A binder for the dTTP/UTP pyrophosphatase of Clostridium perfringens faced a chemically mixed surface at this site. A phenylalanine, a proline and neighboring isoleucines formed a nonpolar patch, bordered by small serines, negatively charged glutamates and positively charged arginines. Covering such a surface displaces water from oily and polar groups alike, and polar groups that lose water need new partners.

The target sequence: MKVILASKSPRRVEILEKIVKEFEVVQSNFDENTIDFKGDVEKYVKDLSRNKAIEVSKRLNEPSIVIAADTVVFQNGKVLEKPKSEEDAFSMLSSLSGNTHKVYSGICLINTYDDTVVTDCDCTEVKFSELNPRQIRNYINSGEPMDKAGAYGIQGLGGAFVERIEGCYYNVMGLPLNKLYKALENYDITIL

The starting design, a helical minibinder of 63 residues: QNYNAMFADLIEEVREAAEAGDEEAQAVMARYDAVRNGDDETLLKVLFDIWVVGKKLEERANQ

Predicted complex (target, then binder):
Amino acid sequence: MKVILASKSPRRVEILEKIVKEFEVVQSNFDENTIDFKGDVEKYVKDLSRNKAIEVSKRLNEPSIVIAADTVVFQNGKVLEKPKSEEDAFSMLSSLSGNTHKVYSGICLINTYDDTVVTDCDCTEVKFSELNPRQIRNYINSGEPMDKAGAYGIQGLGGAFVERIEGCYYNVMGLPLNKLYKALENYDITIL
Amino acid sequence: QNYNAMFADLIEEVREAAEAGDEEAQAVMARYDAVRNGDDETLLKVLFDIWVVGKKLEERANQ
């Protein structure tokens, strides 16, 4: 079966490579601004993931398994996406310092062999240690925050700020590997 | 979240520079004094500017 990852995210590529030998990357052209956050974070990431997967599936020339995802950081009733600037990153990191937040990812699988659609959502609780201004400065200067929801990446330097998690580690990276594997296990496309 | 407490050492450093005559420090501390008891969003914007001034002061001290 042909497998398509509807994301150019290096982190999502790295995670999918752990369980799928071969897949093609096709970046979704879905305009995420057409979906507004209205208070239900699980619905929000599921809707984004589903629309990303649909957009890619419509452009394919042959049957495929299309995998899309969307990831946000959720704190105090607000969704934190990728920072728009260093000031935005500073604000996000300051608000996460010493607090617990949640990371939500939606996933969507579209099987165009039989037109089935599966959506799911994963949630990981993350606790940051207290950060000081120098730690925030050095982290922003590394450039690591700028392409990541909530201005941090657990797999890199930002992992030093994570005191503990409850839930899937790979969900925090941007692709909930355990849930994705279970959704794929009957397609005979995984290494396991 | 108490951002004044989180950034207390940086705020004091920049205030000391303002008292010593640094014009950028004077300007940002005046803005800080106007907003320090206000909403967190406004406070964080000024704290970012204090943070930038603090970096500049540190760079000058190391030359």
């Amino acid at each position: 079966m042909k497998v398509i990852l509807a994301s150019k995210s290096p982190r999502r590529v790295e995670i999918l490579e752990k369980i799928v030998k071969e897949f093609e990357v096709v970046q979704s052209n879905f305009d995420e601004n057409t979906i507004d956050f209205k208070g239900d974070v699980e619905k929000y990431v599921k809707d984004l993931s589903r629309n990303k997967a649909i957009e890619v599936s419509k452009r394919l020339n042959e049957p495929s398994i299309v995998i899309a995802a969307d990831t946000v950081v959720f704190q105090n009733g607000k969704v934190l996406e990728k920072p728009k600037s260093e000031e935005d990153a500073f604000s996000m990191l300051s608000s996460l310092s010493g607090n617990t937040h949640k990371v939500y990812s939606g996933i969507c699988l579209i099987n165009t062999y039989d037109d089935t659609v599966v959506t799911d959502c994963d949630c990981t609780e993350v606790k940051f240690s207290e950060l000081n201004p120098r730690q925030i400065r050095n982290y922003i200067n590394s450039g690591e925050p700028m392409d990541k929801a909530g201005a941090y990446g657990i797999q890199g330097l930002g992992g030093a700020f994570v005191e503990r998690i409850e839930g899937c580690y790979y969900n925090v990276m941007g692709l909930p590997l355990n849930k994705l594997y279970k959704a794929l296990e009957n397609y005979d496309i995984t290494i396991l | 979240q108490n951002y004044n407490a989180m950034f207390a050492d940086l705020i004091e450093e920049v205030r000391e520079a303002a008292e010593a005559g640094d014009e950028e420090a004077q300007a940002v501390m005046a803005r800080y004094d106007a907003v320090r008891n206000g909403d967190d969003e406004t406070l964080l914007k000024v704290l970012f500017d204090i943070w930038v001034v603090g970096k500049k002061l540190e760079e000058r001290a190391n030359q």

All structures and outcomes described here came from computational prediction, not measurement, and real binding may differ.

In the starting model, the binder's Gln1 hydrogen-bonded to the target backbone, while Tyr3, Met6, Phe7 and Leu10 of its first helix lay across the serines and the nonpolar patch. From its third helix, Leu47, Phe48 and Trp51 gathered around target Phe90, and Lys55 and Glu58 met target Arg137. Each mutant was made from the best design so far, called the current lead, and compared with it.

The first mutant, with glutamate in place of Gln1, ranked lower than the starting design. Glutamine, in the loop at the binder's tip, had hydrogen-bonded to the backbone of target Ser94 and Ser97, whereas glutamate bonded to target Asn99. An amide can donate hydrogen bonds to backbone carbonyls and a carboxylate cannot, which may explain the drop.

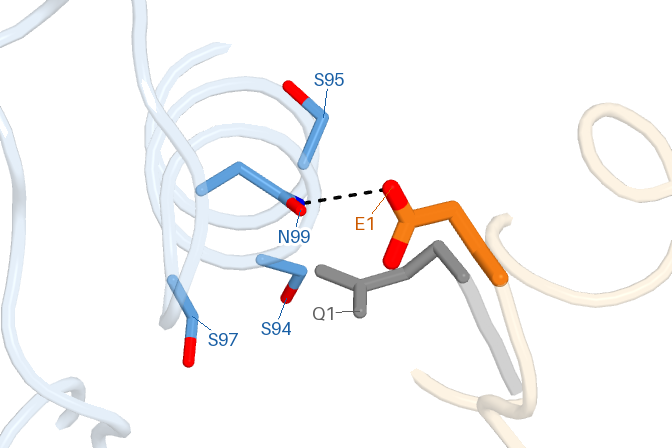
Glutamate (orange) in place of binder Gln1 (gray), with target Ser94, Ser95, Ser97 and Asn99 in blue. The close-ups each come from a single predicted structure, whose polar contacts are dashed; the text follows the consensus of the predictions, so the two can differ.

Alanine in place of Phe48, together with aspartate in place of Lys55, ranked far lower. These third-helix residues had rested against the target, Phe48 on Glu86, Glu87 and Phe90, and Lys55 on Arg137. The mutant could not be placed reliably, so it offered no new contacts to inspect. Losing a large ring was a plausible cause, but its effect could not be separated from that of the charge reversal.

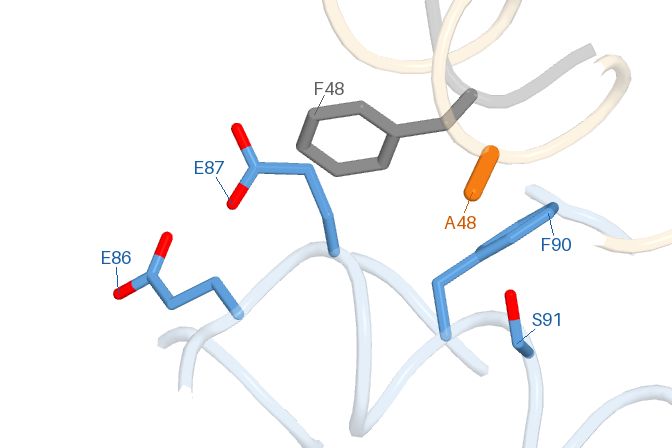
Alanine in place of binder Phe48, beside target Glu86, Glu87, Phe90 and Ser91.

With isoleucine in place of Met29 and aspartate in place of Gly54, the design ranked higher and became the current lead. Position 29, in the second helix, had no lasting contact with the target before or after. Gly54, in the third helix, had none either, but aspartate there formed a salt bridge with target Arg137. Binder Glu58 also gained a bridge to target Arg134, while Trp51 eased away from target Pro133 and Lys55 from Arg137. Better pairing with the arginines seemed the likeliest benefit, although neither change was tested alone and both were carried forward.

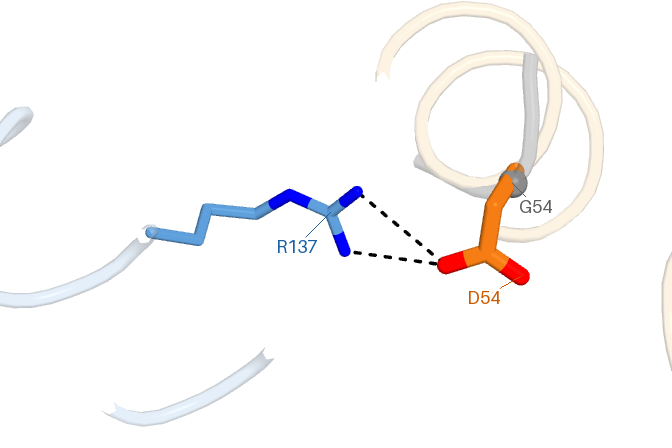
Aspartate in place of binder Gly54, with target Arg137.

Next came methionine in place of Gln1 and asparagine in place of Asp54, a pair that ranked lower. Methionine gave up the hydrogen bonds to the backbone of target Ser94 and Ser97 and only grazed Asn99. Asparagine still reached target Arg137, but through a hydrogen bond instead of a salt bridge. Either loss could have mattered, since one change removed a polar group and the other a complementary charge.

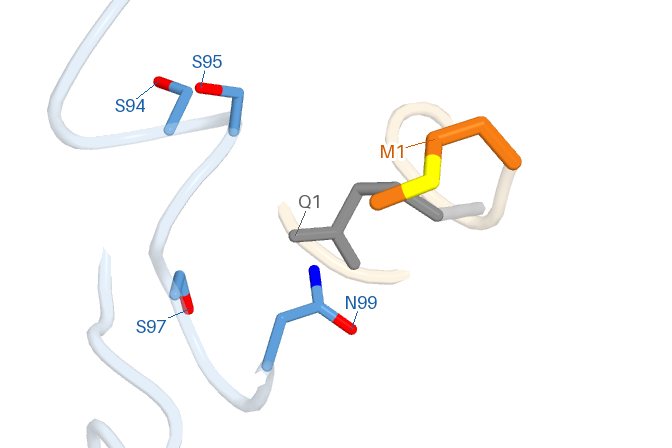
Methionine in place of binder Gln1, near target Ser94, Ser95, Ser97 and Asn99.

Leucine in place of Lys55 lowered the ranking. In the current lead, this lysine only brushed target Arg137 and Asn141. Leucine settled against Arg137, but binder Trp51 lost its packing with target Ile136 and Ile140, and Glu58 lost its salt bridge to target Arg134. A closer fit at one position apparently came at its neighbors' expense.

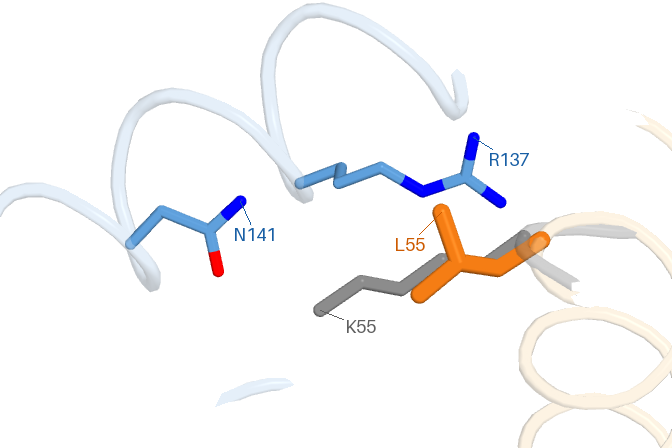
Leucine in place of binder Lys55, alongside target Arg137 and Asn141.

A mutant carrying aspartate in place of Trp51 ranked higher and took over as the current lead. From the third helix, tryptophan had covered target Phe90, Ile136, Arg137 and Ile140, with hydrogen bonds involving Pro133 and Arg137. The much smaller aspartate stayed against Phe90 and Arg137 and formed a salt bridge with the arginine. Elsewhere, binder Leu44 came to rest on target Ser91 and Lys55 hydrogen-bonded to target Asn141, although binder Asp49 now sat near the like charge of target Glu87. The new charge pair and the adjusted fit of the helix probably outweighed the lost nonpolar surface. A residue with extensive contacts could still be improved upon.

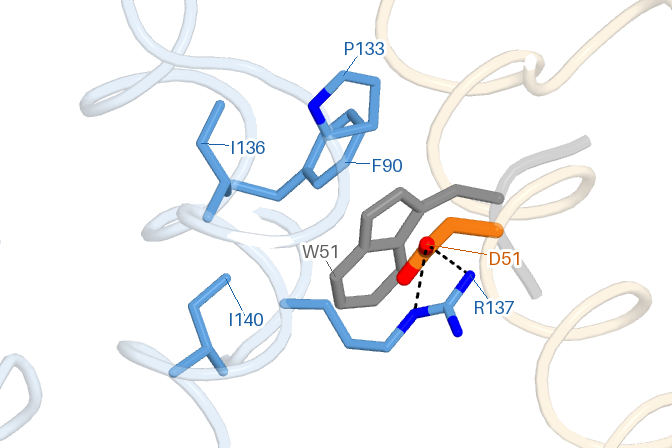
Aspartate in place of binder Trp51, among target Phe90, Pro133, Ile136, Arg137 and Ile140.

Putting phenylalanine in place of Glu13 and methionine in place of Leu44 gave a lower-ranking design. Glu13, in the first helix, had been in marginal contact with target Arg134, and phenylalanine found no consistent partner. Methionine extended the reach of position 44 from target Ser91 to Phe90 and Ser94, but binder Leu47 lost its hold on Phe90. Binder Asp49 also moved away from target Glu87. Methionine may have displaced a useful neighbor, or the acid near Arg134 may have been missed.

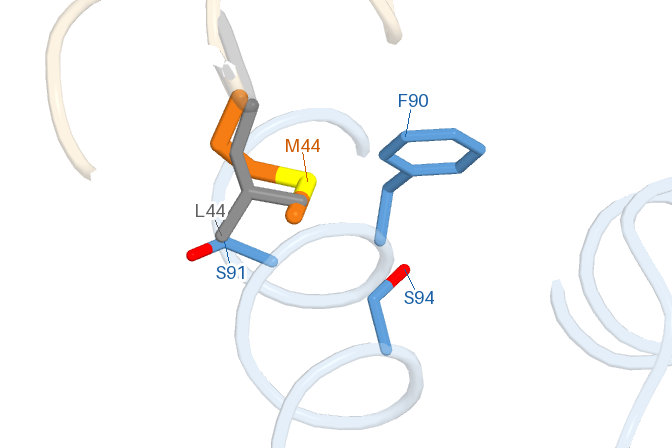
Methionine in place of binder Leu44, next to target Phe90, Ser91 and Ser94.

Glutamate in place of Ala5, combined with glutamine in place of Lys55, ranked about level with the current lead, which was kept. Position 5, in the first helix, made no regular contact with the target in either form. Glutamine did what lysine had done, lying against target Arg137 and hydrogen-bonding to Asn141, while binder Gln1 lost its bond to the backbone of target Ser94. This suggested that a neutral polar side chain could serve at position 55.

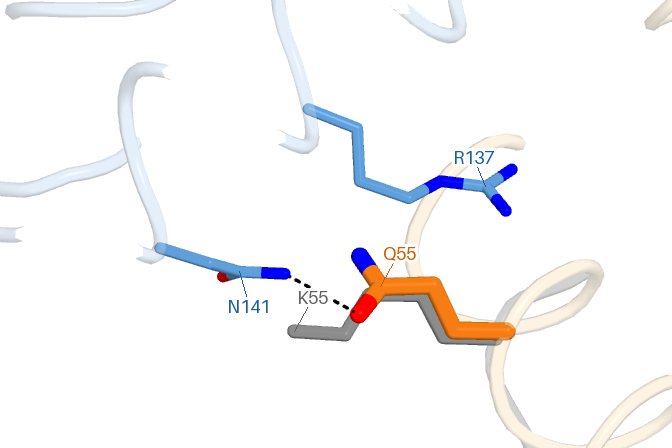
Glutamine in place of binder Lys55, with target Arg137 and Asn141.

The ranking fell with methionine in place of Leu47 and glutamine in place of Glu58. Methionine preserved the contact with target Phe90, but glutamine lost the salt bridges to target Arg134 and Arg137 and made nothing durable instead. Binder Asp49 no longer approached target Glu87, a relief that evidently did not compensate. The contacts pointed to the missing charge at position 58, though a cost from methionine could not be excluded.

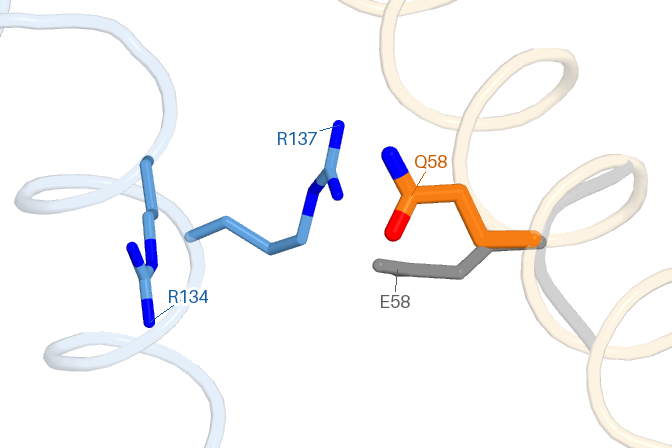
Glutamine in place of binder Glu58, near target Arg134 and Arg137.

Asparagine in place of Tyr3 and asparagine in place of Lys45 together ranked far lower. The tyrosine had lain over target Ser94 and Ser95, whereas the lysine, in the third helix, had only skimmed target Glu87. No trustworthy arrangement of the complex emerged. Small serines leave room for a broad ring to lie close, so the loss of tyrosine was the more obvious suspect, but the paired changes left this unproven.

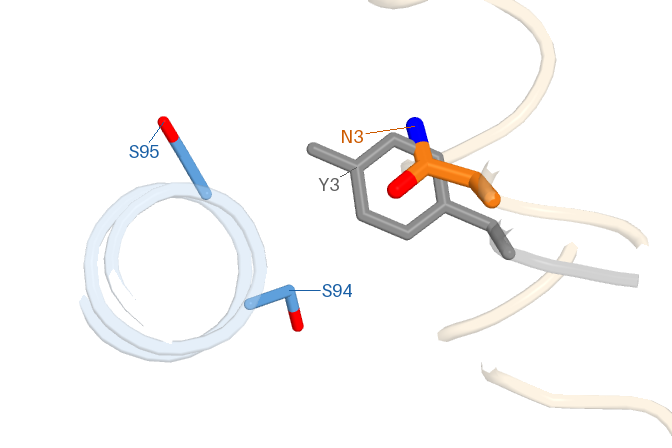
Asparagine in place of binder Tyr3, beside target Ser94 and Ser95.

A mutant with tyrosine in place of Met6 and tyrosine in place of Asp54 fell far below the current lead. The flexible methionine had fitted against target Ser94 and Ser97, and the aspartate had paired with target Arg137. With the tyrosines present, the binder's position became uncertain. Crowding by a rigid ring, loss of the salt bridge, or both could have been responsible.

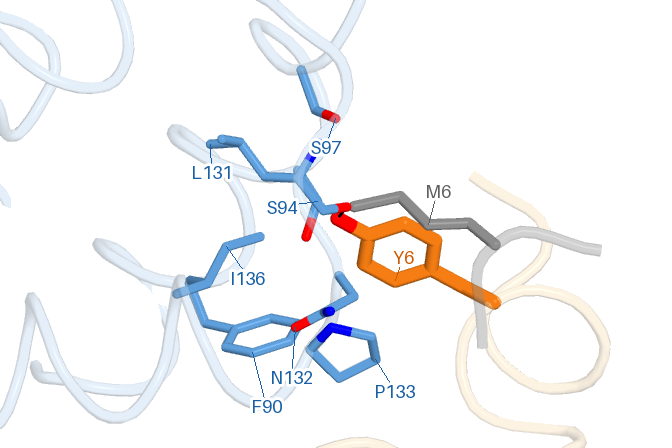
Tyrosine in place of binder Met6, amid target residues including Phe90, Ser94, Ser97, Leu131 and Pro133.

On its own, isoleucine in place of Phe48 ranked far lower. Phenylalanine had spanned target Glu86, Glu87 and Phe90, and without it the prediction no longer settled on a convincing complex. Because isoleucine is also hydrophobic, this single change implied that oiliness was not enough. The reach and flat face of the ring probably mattered, consistent with the earlier mutant that carried alanine here.

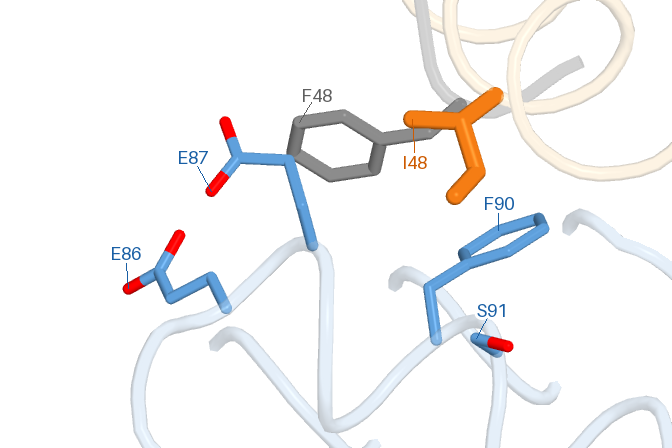
Isoleucine in place of binder Phe48, with target Glu86, Glu87, Phe90 and Ser91.

Serine in place of Phe7, paired with glutamate in place of Lys55, sent the ranking far lower. Phe7 had linked the first helix to target Phe90, Ser94 and Pro133, while Lys55 had engaged target Arg137 and Asn141. The mutant's placement was too doubtful for new contacts to be read. Serine would be expected to leave much of the nonpolar patch uncovered, though the charge reversal at position 55 may have contributed.

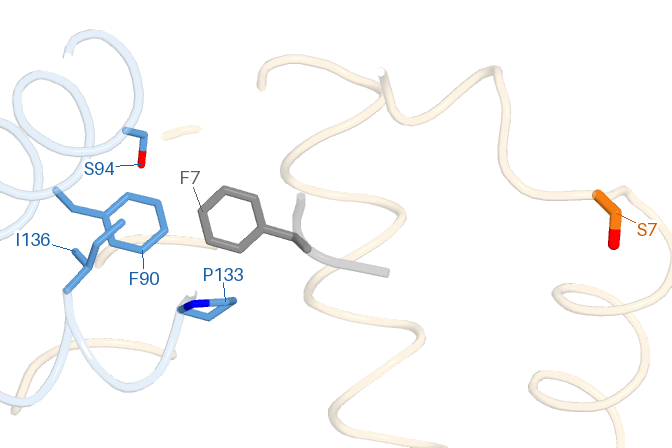
Serine in place of binder Phe7, laid onto the earlier design's pose, with target Phe90, Ser94, Pro133 and Ile136.

With glutamate in place of Asp51 and proline in place of Asp54, the design ranked far lower. Glutamate kept the salt bridge to target Arg137 and added contact with Pro133, but proline did not engage the target. The surroundings shifted as well: binder Phe48 now met target Arg137, while binder Met6, Phe7 and Lys55 lost their respective contacts with target Ser97, Ser94 and Asn141. Proline removed a charge and lacks the backbone hydrogen that a helix uses, so it may have distorted the third helix. The longer acid could also have altered the fit.

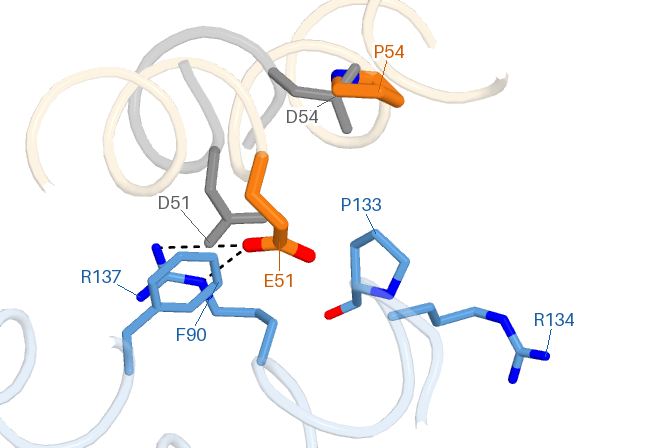
Glutamate in place of binder Asp51 and proline in place of binder Asp54, near target Phe90, Pro133, Arg134 and Arg137.

Aspartate in place of Glu13, along with asparagine in place of Asp51, ranked below the current lead. The shorter acid at position 13 lost the faint contact with target Arg134. Asparagine remained against target Phe90 and Arg137 but exchanged the salt bridge for hydrogen bonding. Binder Gln1 gained a bond to target Asn99 and Asp49 drew away from target Glu87, without making up the difference. As asparagine and aspartate are nearly the same size, the result hinted that charge mattered at position 51, although it did not isolate that change.

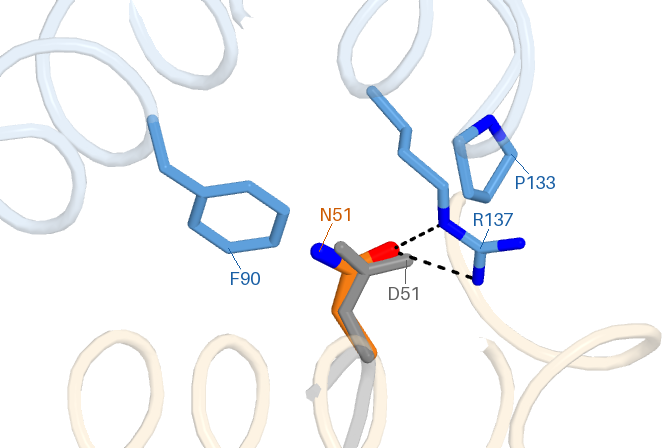
Asparagine in place of binder Asp51, beside target Phe90, Pro133 and Arg137.

Tyrosine in place of Leu10 ranked far lower. Leucine, in the first helix, had sat against target Pro133, and the mutant yielded no dependable docking. A compact aliphatic side chain suits the nonpolar ring of a proline, and tyrosine may have been too long or too polar for that space.

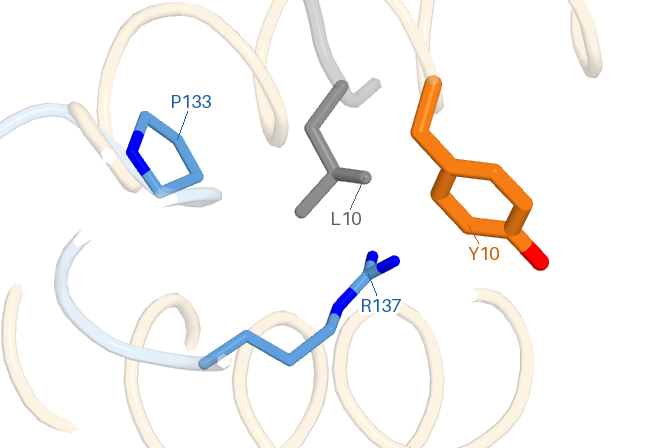
Tyrosine in place of binder Leu10, laid onto the earlier design's pose, with target Pro133 and Arg137.

The best design overall carried isoleucine in place of Met29, aspartate in place of Trp51 and aspartate in place of Gly54. It ranked far higher than the starting design, and its interface was predicted with confidence.

Its sequence: QNYNAMFADLIEEVREAAEAGDEEAQAVIARYDAVRNGDDETLLKVLFDIDVVDKKLEERANQ

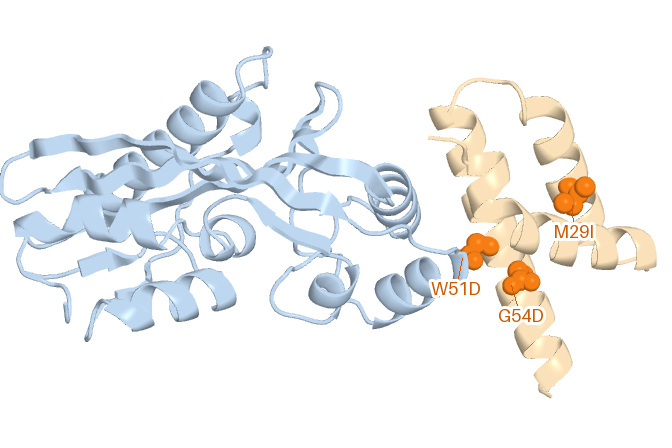
The whole final complex, with the target in pale blue, the binder in pale orange and the side chains that differ from the start as orange spheres.

The predictions favored a binder that combined closely fitted nonpolar side chains with an acidic face toward the target's arginines. The packing rested on aromatic rings at binder positions 7 and 48 around target Phe90, leucines at 10, 44 and 47, and Tyr3 and Met6 over the target's serines. Single changes supported Phe48 and Leu10 most directly, while the evidence for the others came from pairs. On the charged side, aspartates at 51 and 54 and glutamate at 58 converged on target Arg137, with Glu58 also reaching target Arg134. At the edges, the models preferred glutamine at position 1 for bonding to the target backbone, and lysine or glutamine at 55 near target Asn141. The contacts revealed no role for binder Ile29.

The changes to avoid, by these predictions, were replacing the rings at binder positions 3, 7 and 48 with smaller side chains, putting tyrosine at 6 or 10, placing leucine at 55, neutralizing the acids facing the arginines, and introducing proline into the third helix. Beside target Arg137, a small side chain of complementary charge was favored over a large aromatic one.